Student: Which surface of the target, a DUF2922 domain-containing protein from Globicatella, does this nanobody cover?

The target sequence: MAEVTTTNLELQIKNAAGKAKVVRVPEPSLGLDRVTTEKAAQDLIEANIFVDDSGDPYVTNVGARYVKRTVDEIYNVENEPAV

The starting binder: QVQLVESGGGSVQPGESLRLSCQASGRISSYIYMAWYRQAPGKQRELVARITKVGRTDYGDSAWGRFTISRDNTRNTVYLQMTSLNVEDTAVYYCNGLILDPYDPYVLYAYWGRGTQVTVSS

The predicted pose of the binder on its target:
């Protein structure tokens, strides 16, 4: 029985109204620094492809983080052998 | 789950053409954005071309009138037509895509393919 950990890189951007979008990168390169992650988010902002329902473009580069999620499963009948 | 699979890479001589394909697999509702990036040995990964869901295209400096991005929305496939290739175009070409989370409209997923090698040599 083994625990499972997944890691995502998250880039956060906002529009002028303060609404956020989170871009998740699964299976990211680990150890990325601010320069690299800030550039990645800035490239998304400059693509100018995100607009909310009111037409406000997403232009604020808020931050980047690694988010790890660990699941230590106690039981799951769907993972058990069939009888 | 979403996978992006590149194909069409290979070895060609200067002046020749190649067409790269990127096919999405798994369960997806739509792509907002798809792009081609490339990385030559010893260089940073750079944007080659991108295309949005509504068809707007942008090209990096490296594409300079020689490359065309296009898509087939019914197959979730994006193409990069490369013409007038030269040795400076030798790189691994990566497909990239952004997909909406089906449950949360403020969350997107960025996926990358494993890359396809393009080699231009005489």

Tutor: The binder's CDR3 pairs with a target strand running from Lys19 to Pro26, while CDR1 and CDR2 cover a helix and loop around target Ala47 and Ile49. Numbering is sequential along each chain, not by an antibody scheme. Every structure and outcome here is computed rather than measured.

Student: We begin with R50F, where CDR2's Arg50 rests against target Ala47. If I were ordering it, should I expect better or worse binding?

Tutor: Better, by prediction, so it becomes the baseline, the best design so far. Binder Phe50 still touches Ala47, although binder Thr52 leaves target Ile49. An aromatic ring probably suits alanine's methyl group better than a charged chain does.

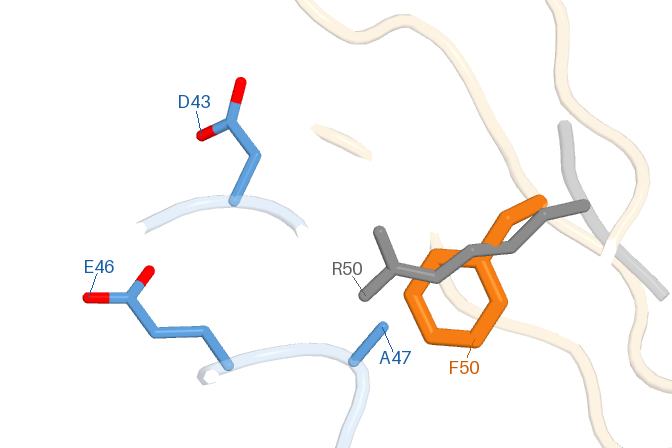
R50F near target Asp43, Glu46 and Ala47, with the old side chain gray, the new one orange and target residues blue. These views use one predicted model apiece and draw its polar contacts as dashes; the discussion ignores those that don't recur across predictions.

Student: CDR1's Tyr33 touches target Leu44, Ala47 and Ile49. Is Y33P predicted to strengthen or weaken binding?

Tutor: To weaken it greatly, so Tyr33 stays. No reliable binding arrangement emerges. Proline removes the aromatic ring and constrains the backbone, and either could be responsible.

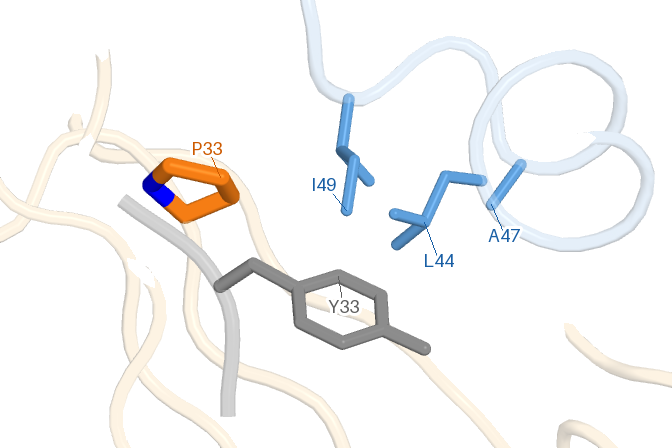
Y33P with target Leu44, Ala47 and Ile49.

Student: Does Y33A, at that same patch, weaken the interaction?

Tutor: Yes, predicted binding falls sharply, and again the binder cannot be placed with confidence. Alanine is gentler on the backbone, which suggests the missing side chain itself matters.

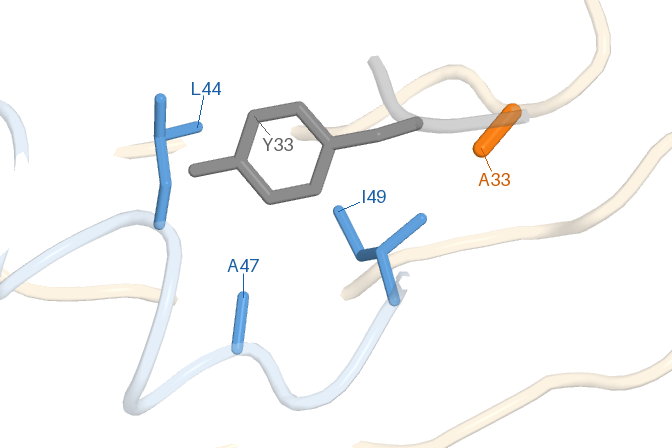
Y33A with target Leu44, Ala47 and Ile49.

Student: CDR2's Arg56 hydrogen-bonds to the backbone of target Ala47 and Asn48. Does R56I help, hurt or do neither?

Tutor: It hurts predicted binding badly. Ile56 finds no lasting contact, and binder Leu98 loses target Leu44. The likely cause is that isoleucine's short side chain cannot donate hydrogen bonds.

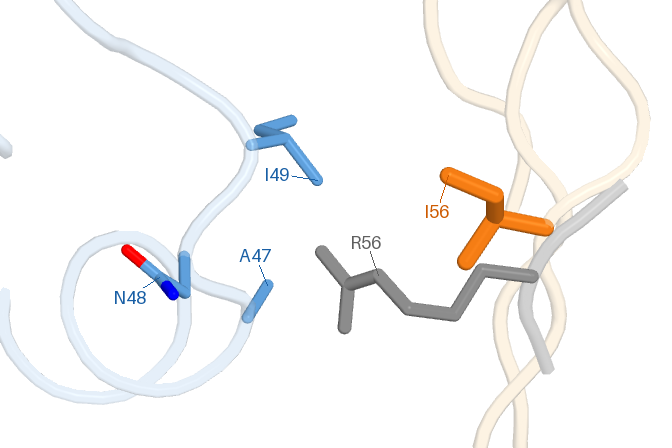
R56I with target Ala47, Asn48 and Ile49.

Student: CDR3's Tyr111 lies against target Pro26. I'm curious whether Y111L holds the target more firmly.

Tutor: No, far less firmly in the prediction. Leu111 still touches Pro26, so the contacts don't explain the drop. Aromatic rings often stack well on proline, which leucine may fail to imitate.

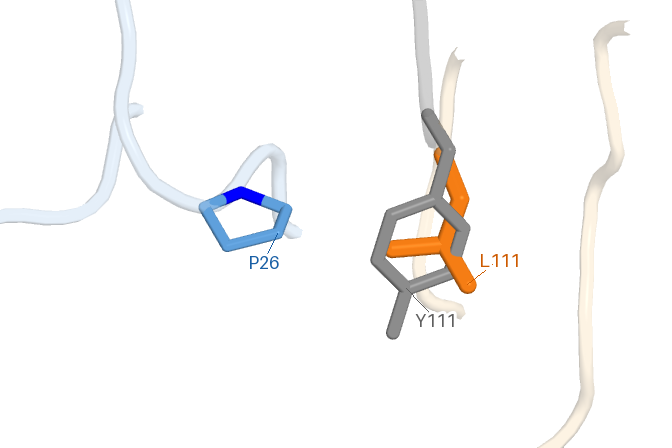
Y111L with target Pro26.

Student: Binder Tyr109 hydrogen-bonds to target Arg24 and leans on both it and Pro26. Would Y109W bind better or worse than the baseline?

Tutor: Predicted binding improves, and Y109W joins R50F in the baseline. Trp109 gives up the hydrogen bond but stays against both residues. Its broader ring may cover the arginine and proline well enough to outweigh that loss.

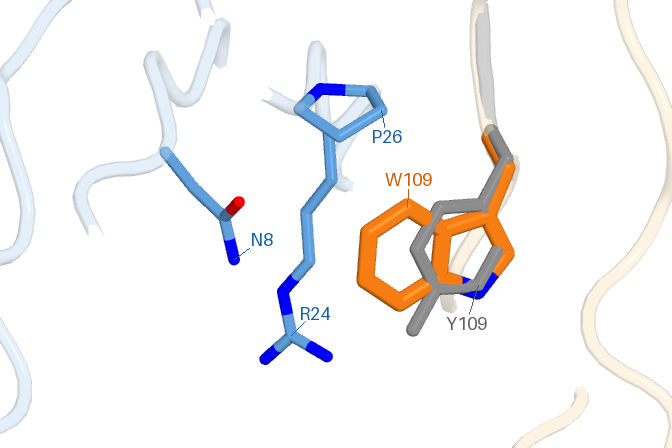
Y109W with target Asn8, Arg24 and Pro26.

Student: Back to binder Tyr33, over target Leu44, Ala47 and Ile49. Is Y33L expected to strengthen or weaken binding?

Tutor: To weaken it severely. Leu33 reaches only Ile49, and binder Leu98 parts from target Leu44. Being hydrophobic is apparently not enough to span this patch.

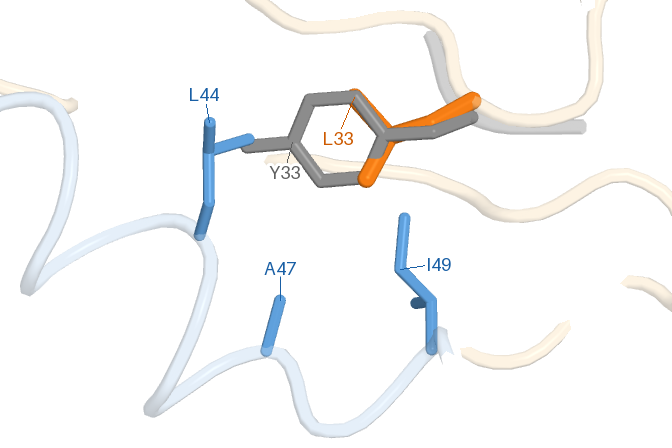
Y33L with target Leu44, Ala47 and Ile49.

Student: The backbone of binder Pro105 hydrogen-bonds to target Lys21. Does P105Y weaken the interaction?

Tutor: Yes, the modelled interaction is much weaker. Tyr105 has no consistent contact with the target. Proline's rigidity may shape CDR3 as it approaches the target strand.

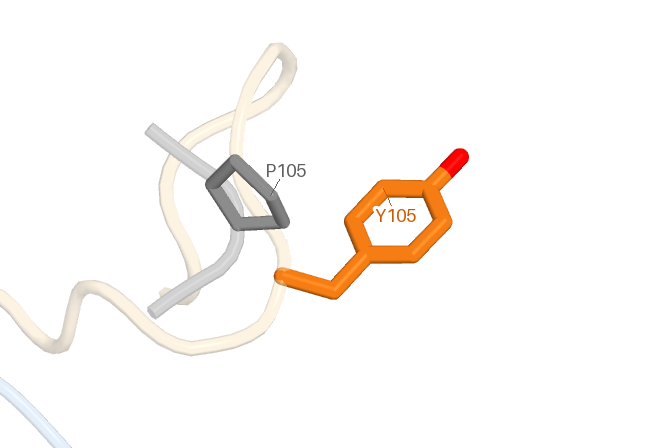
P105Y, with the old binder laid onto the new pose and no target residue close enough to draw.

Student: Binder Val107 sits against target Arg24. How would you rate V107E?

Tutor: It hurts predicted binding, so Val107 stays. Glu107 keeps the contact and even adds a salt bridge to Arg24, so contacts alone don't account for this. Perhaps the bridge fails to repay the cost of stripping water from glutamate.

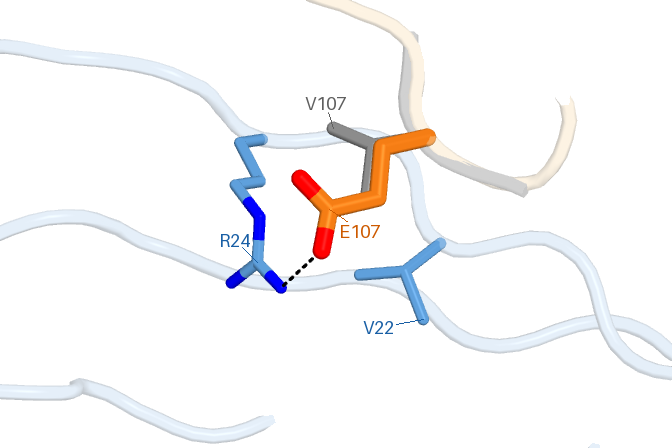
V107E with target Val22 and Arg24.

Student: Y33F removes the hydroxyl from the binder tyrosine covering target Leu44, Ala47 and Ile49. Is the target held more firmly?

Tutor: No, the computed hold is far looser. Phe33 keeps Leu44 and Ile49 but loses Ala47. Binder Leu98 also loses Leu44, while binder Trp109 picks up target Asn8. The hydroxyl may help seat the ring, though no hydrogen bond from it is evident.

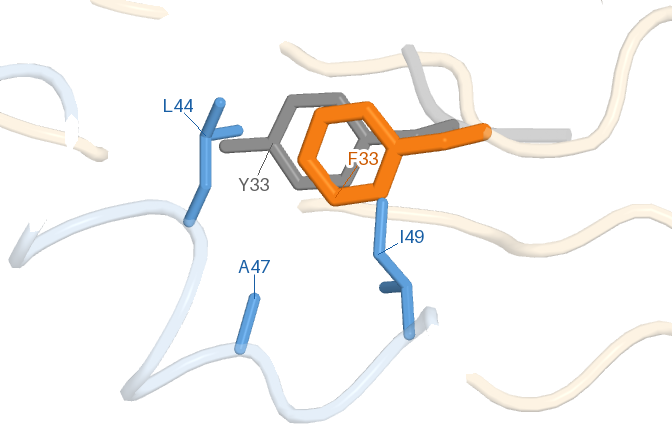
Y33F with target Leu44, Ala47 and Ile49.

Student: Binder Ala110 pairs backbone to backbone with target Arg24. Would A110N be a better or worse binder to order?

Tutor: Far worse, by prediction, with no trustworthy pose to inspect. One possibility is that a larger, polar side chain doesn't fit where the strands meet.

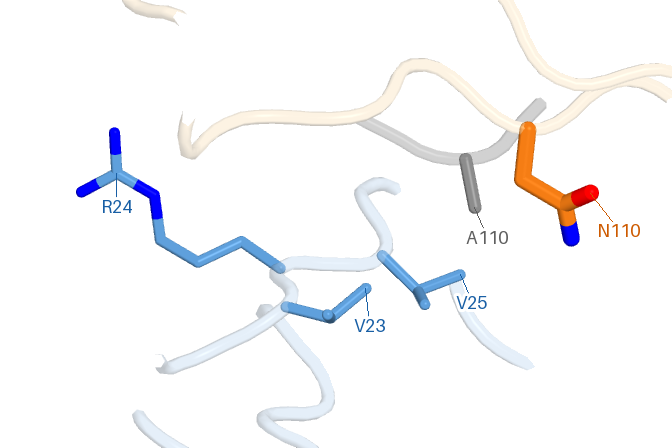
A110N with target Val23, Arg24 and Val25.

Student: Binder Tyr106 shares a backbone hydrogen bond with target Val22. Is Y106D predicted to strengthen or weaken binding?

Tutor: To strengthen it, so the baseline is now R50F/Y106D/Y109W. Asp106 keeps the backbone bond, settles against target Lys21 and forms a salt bridge with it. Binder Tyr37, in the framework, also gains a hydrogen bond to target Asp43. Giving the lysine a polar partner plausibly contributes to the gain.

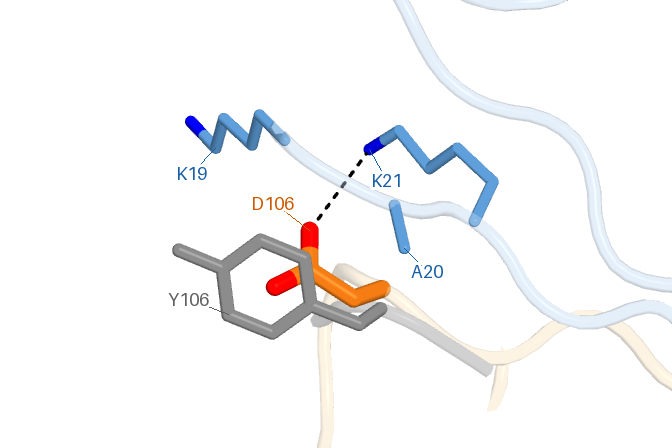
Y106D with target Lys19, Ala20 and Lys21.

Student: Binder Phe50 rests on target Ala47. Does F50I weaken the interaction?

Tutor: Yes, predicted binding drops. Ile50 still meets Ala47, but binder Tyr33 loses that residue, binder Tyr37 loses target Asp43, and binder Leu98 loses target Leu44. The ring seems to help its neighbours sit against the helix.

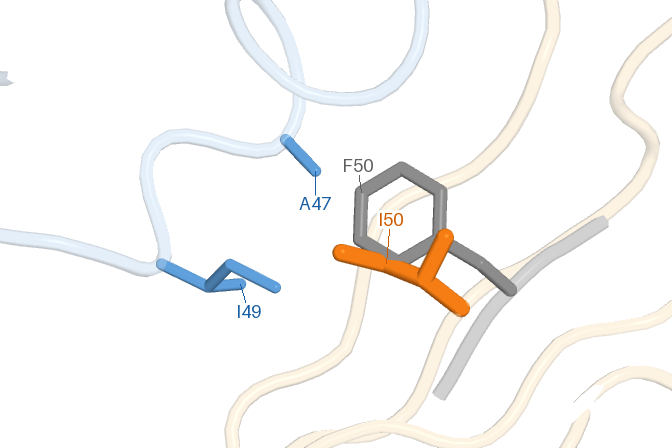
F50I with target Ala47 and Ile49.

Student: Binder Asp106 has its salt bridge to target Lys21 and its backbone bond to target Val22. Is D106L helpful, harmful or neutral?

Tutor: Harmful, in the prediction. Leu106 retains only the backbone bond. Binder Tyr37 loses target Asp43, although the backbone of binder Arg45 gains a hydrogen bond to target Lys39. The probable cost is leaving Lys21 without a polar partner here.

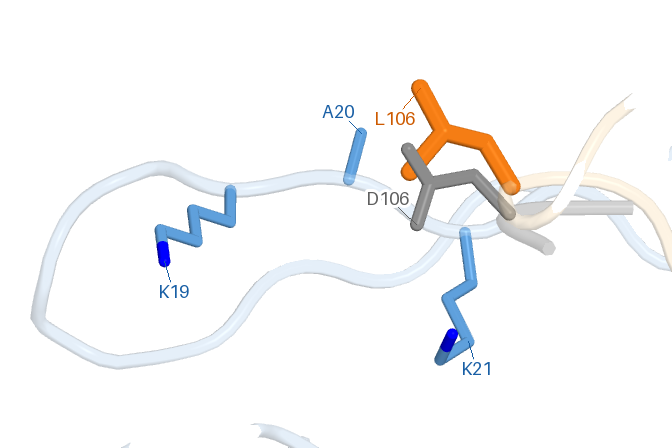
D106L with target Lys19, Ala20 and Lys21.

Student: I wonder about V107L, replacing the binder valine that touches target Arg24. Does it grip more firmly?

Tutor: No, it is predicted to grip about as firmly, so the baseline keeps valine. Leu107 touches target Val22 as well as Arg24, with no evident benefit. Either nonpolar side chain seems adequate.

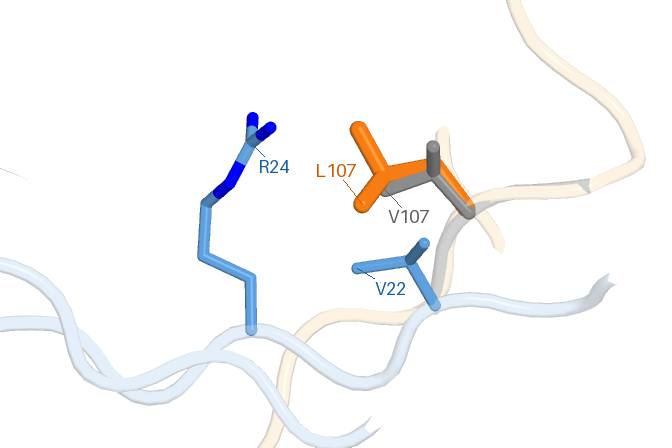
V107L with target Val22 and Arg24.

Student: D106N removes the charge from the binder aspartate that engages target Lys21 and Val22. Should I expect better or worse binding?

Tutor: Neither; predicted binding is about the same, and Asp106 stays. Asn106 keeps the backbone bond, touches target Lys19 and Lys21, and hydrogen-bonds to Lys21. This round suggests that a polar contact is enough, even without a negative charge.

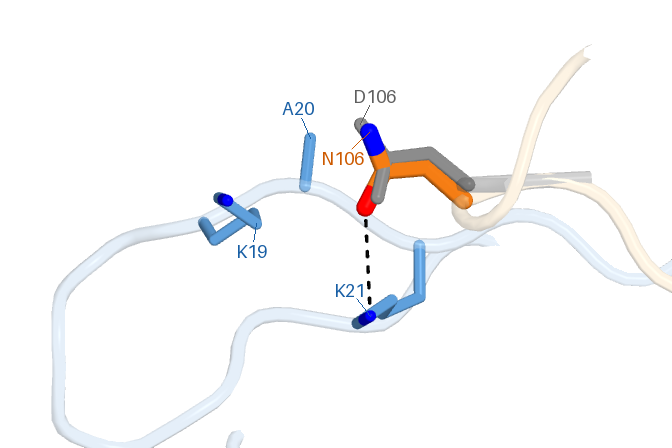
D106N with target Lys19, Ala20 and Lys21.

Student: F50K replaces the binder ring lying on target Ala47. Is that substitution predicted to strengthen or weaken binding?

Tutor: To weaken it greatly. Lys50 touches Ala47 and hydrogen-bonds to its backbone, and binder Gln44 gains target Lys39. But binder Tyr33 and Leu98 both lose target Leu44, and binder Tyr37 loses target Asp43. As with isoleucine, removing the ring appears to unsettle the fit along the helix.

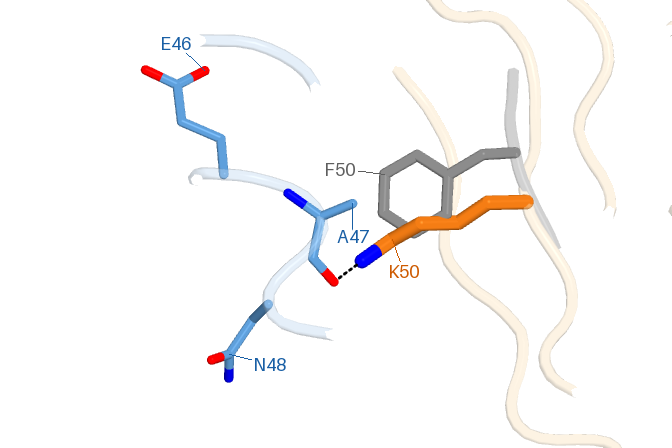
F50K with target Glu46, Ala47 and Asn48.

Student: Which design comes out best overall?

Tutor: R50F/Y106D/Y109W, which is predicted to bind far better than the starting binder and has a confidently modelled interface.

Its sequence: QVQLVESGGGSVQPGESLRLSCQASGRISSYIYMAWYRQAPGKQRELVAFITKVGRTDYGDSAWGRFTISRDNTRNTVYLQMTSLNVEDTAVYYCNGLILDPYDPDVLWAYWGRGTQVTVSS

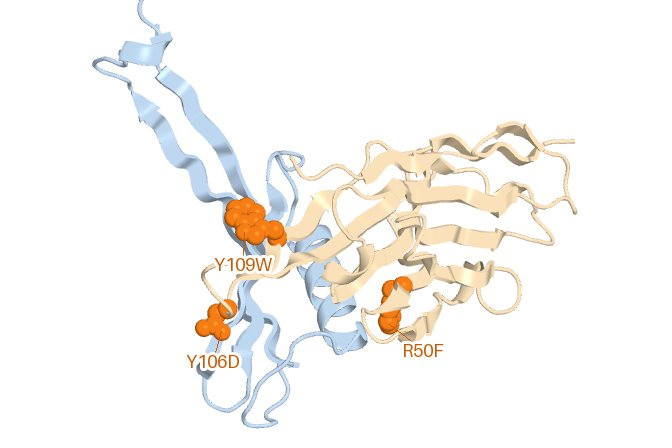
The whole final complex, with the target pale blue, the binder pale orange and side chains that differ from the start as orange spheres.

Student: So what does this target want from a binder?

Tutor: Along the strand, the predictions favor backbone pairing from binder positions 106, 108 and 110 to target Val22 and Arg24. Binder Leu108, which no round varies, also lies against the target's Val23 and Phe50. The preferred binder side chains are proline at 105, aspartate or asparagine at 106 for target Lys21, valine or leucine at 107, and alanine at 110. Tryptophan at 109 covers target Arg24 and Pro26, with tyrosine at 111 also on that proline.

At the helix and loop, they favor binder Tyr33, hydroxyl included, over target Leu44, Ala47 and Ile49, with binder Phe50 on Ala47 and binder Arg56 bonding to that alanine's backbone. Binder Tyr37 and Leu47 meet target Asp43, and binder Leu98 meets Leu44.

Student: And what should I avoid?

Tutor: The predictions disfavor trading the binder's rings at 33, 50 or 111 for aliphatic side chains. They also count against a positive charge at 50, isoleucine at 56, tyrosine at 105, leucine at 106, glutamate at 107 and asparagine at 110. A new salt bridge or hydrogen bond is no guarantee of a gain, so they favor substitutions that suit the local surface while preserving both the strand pairing and the fit against the helix.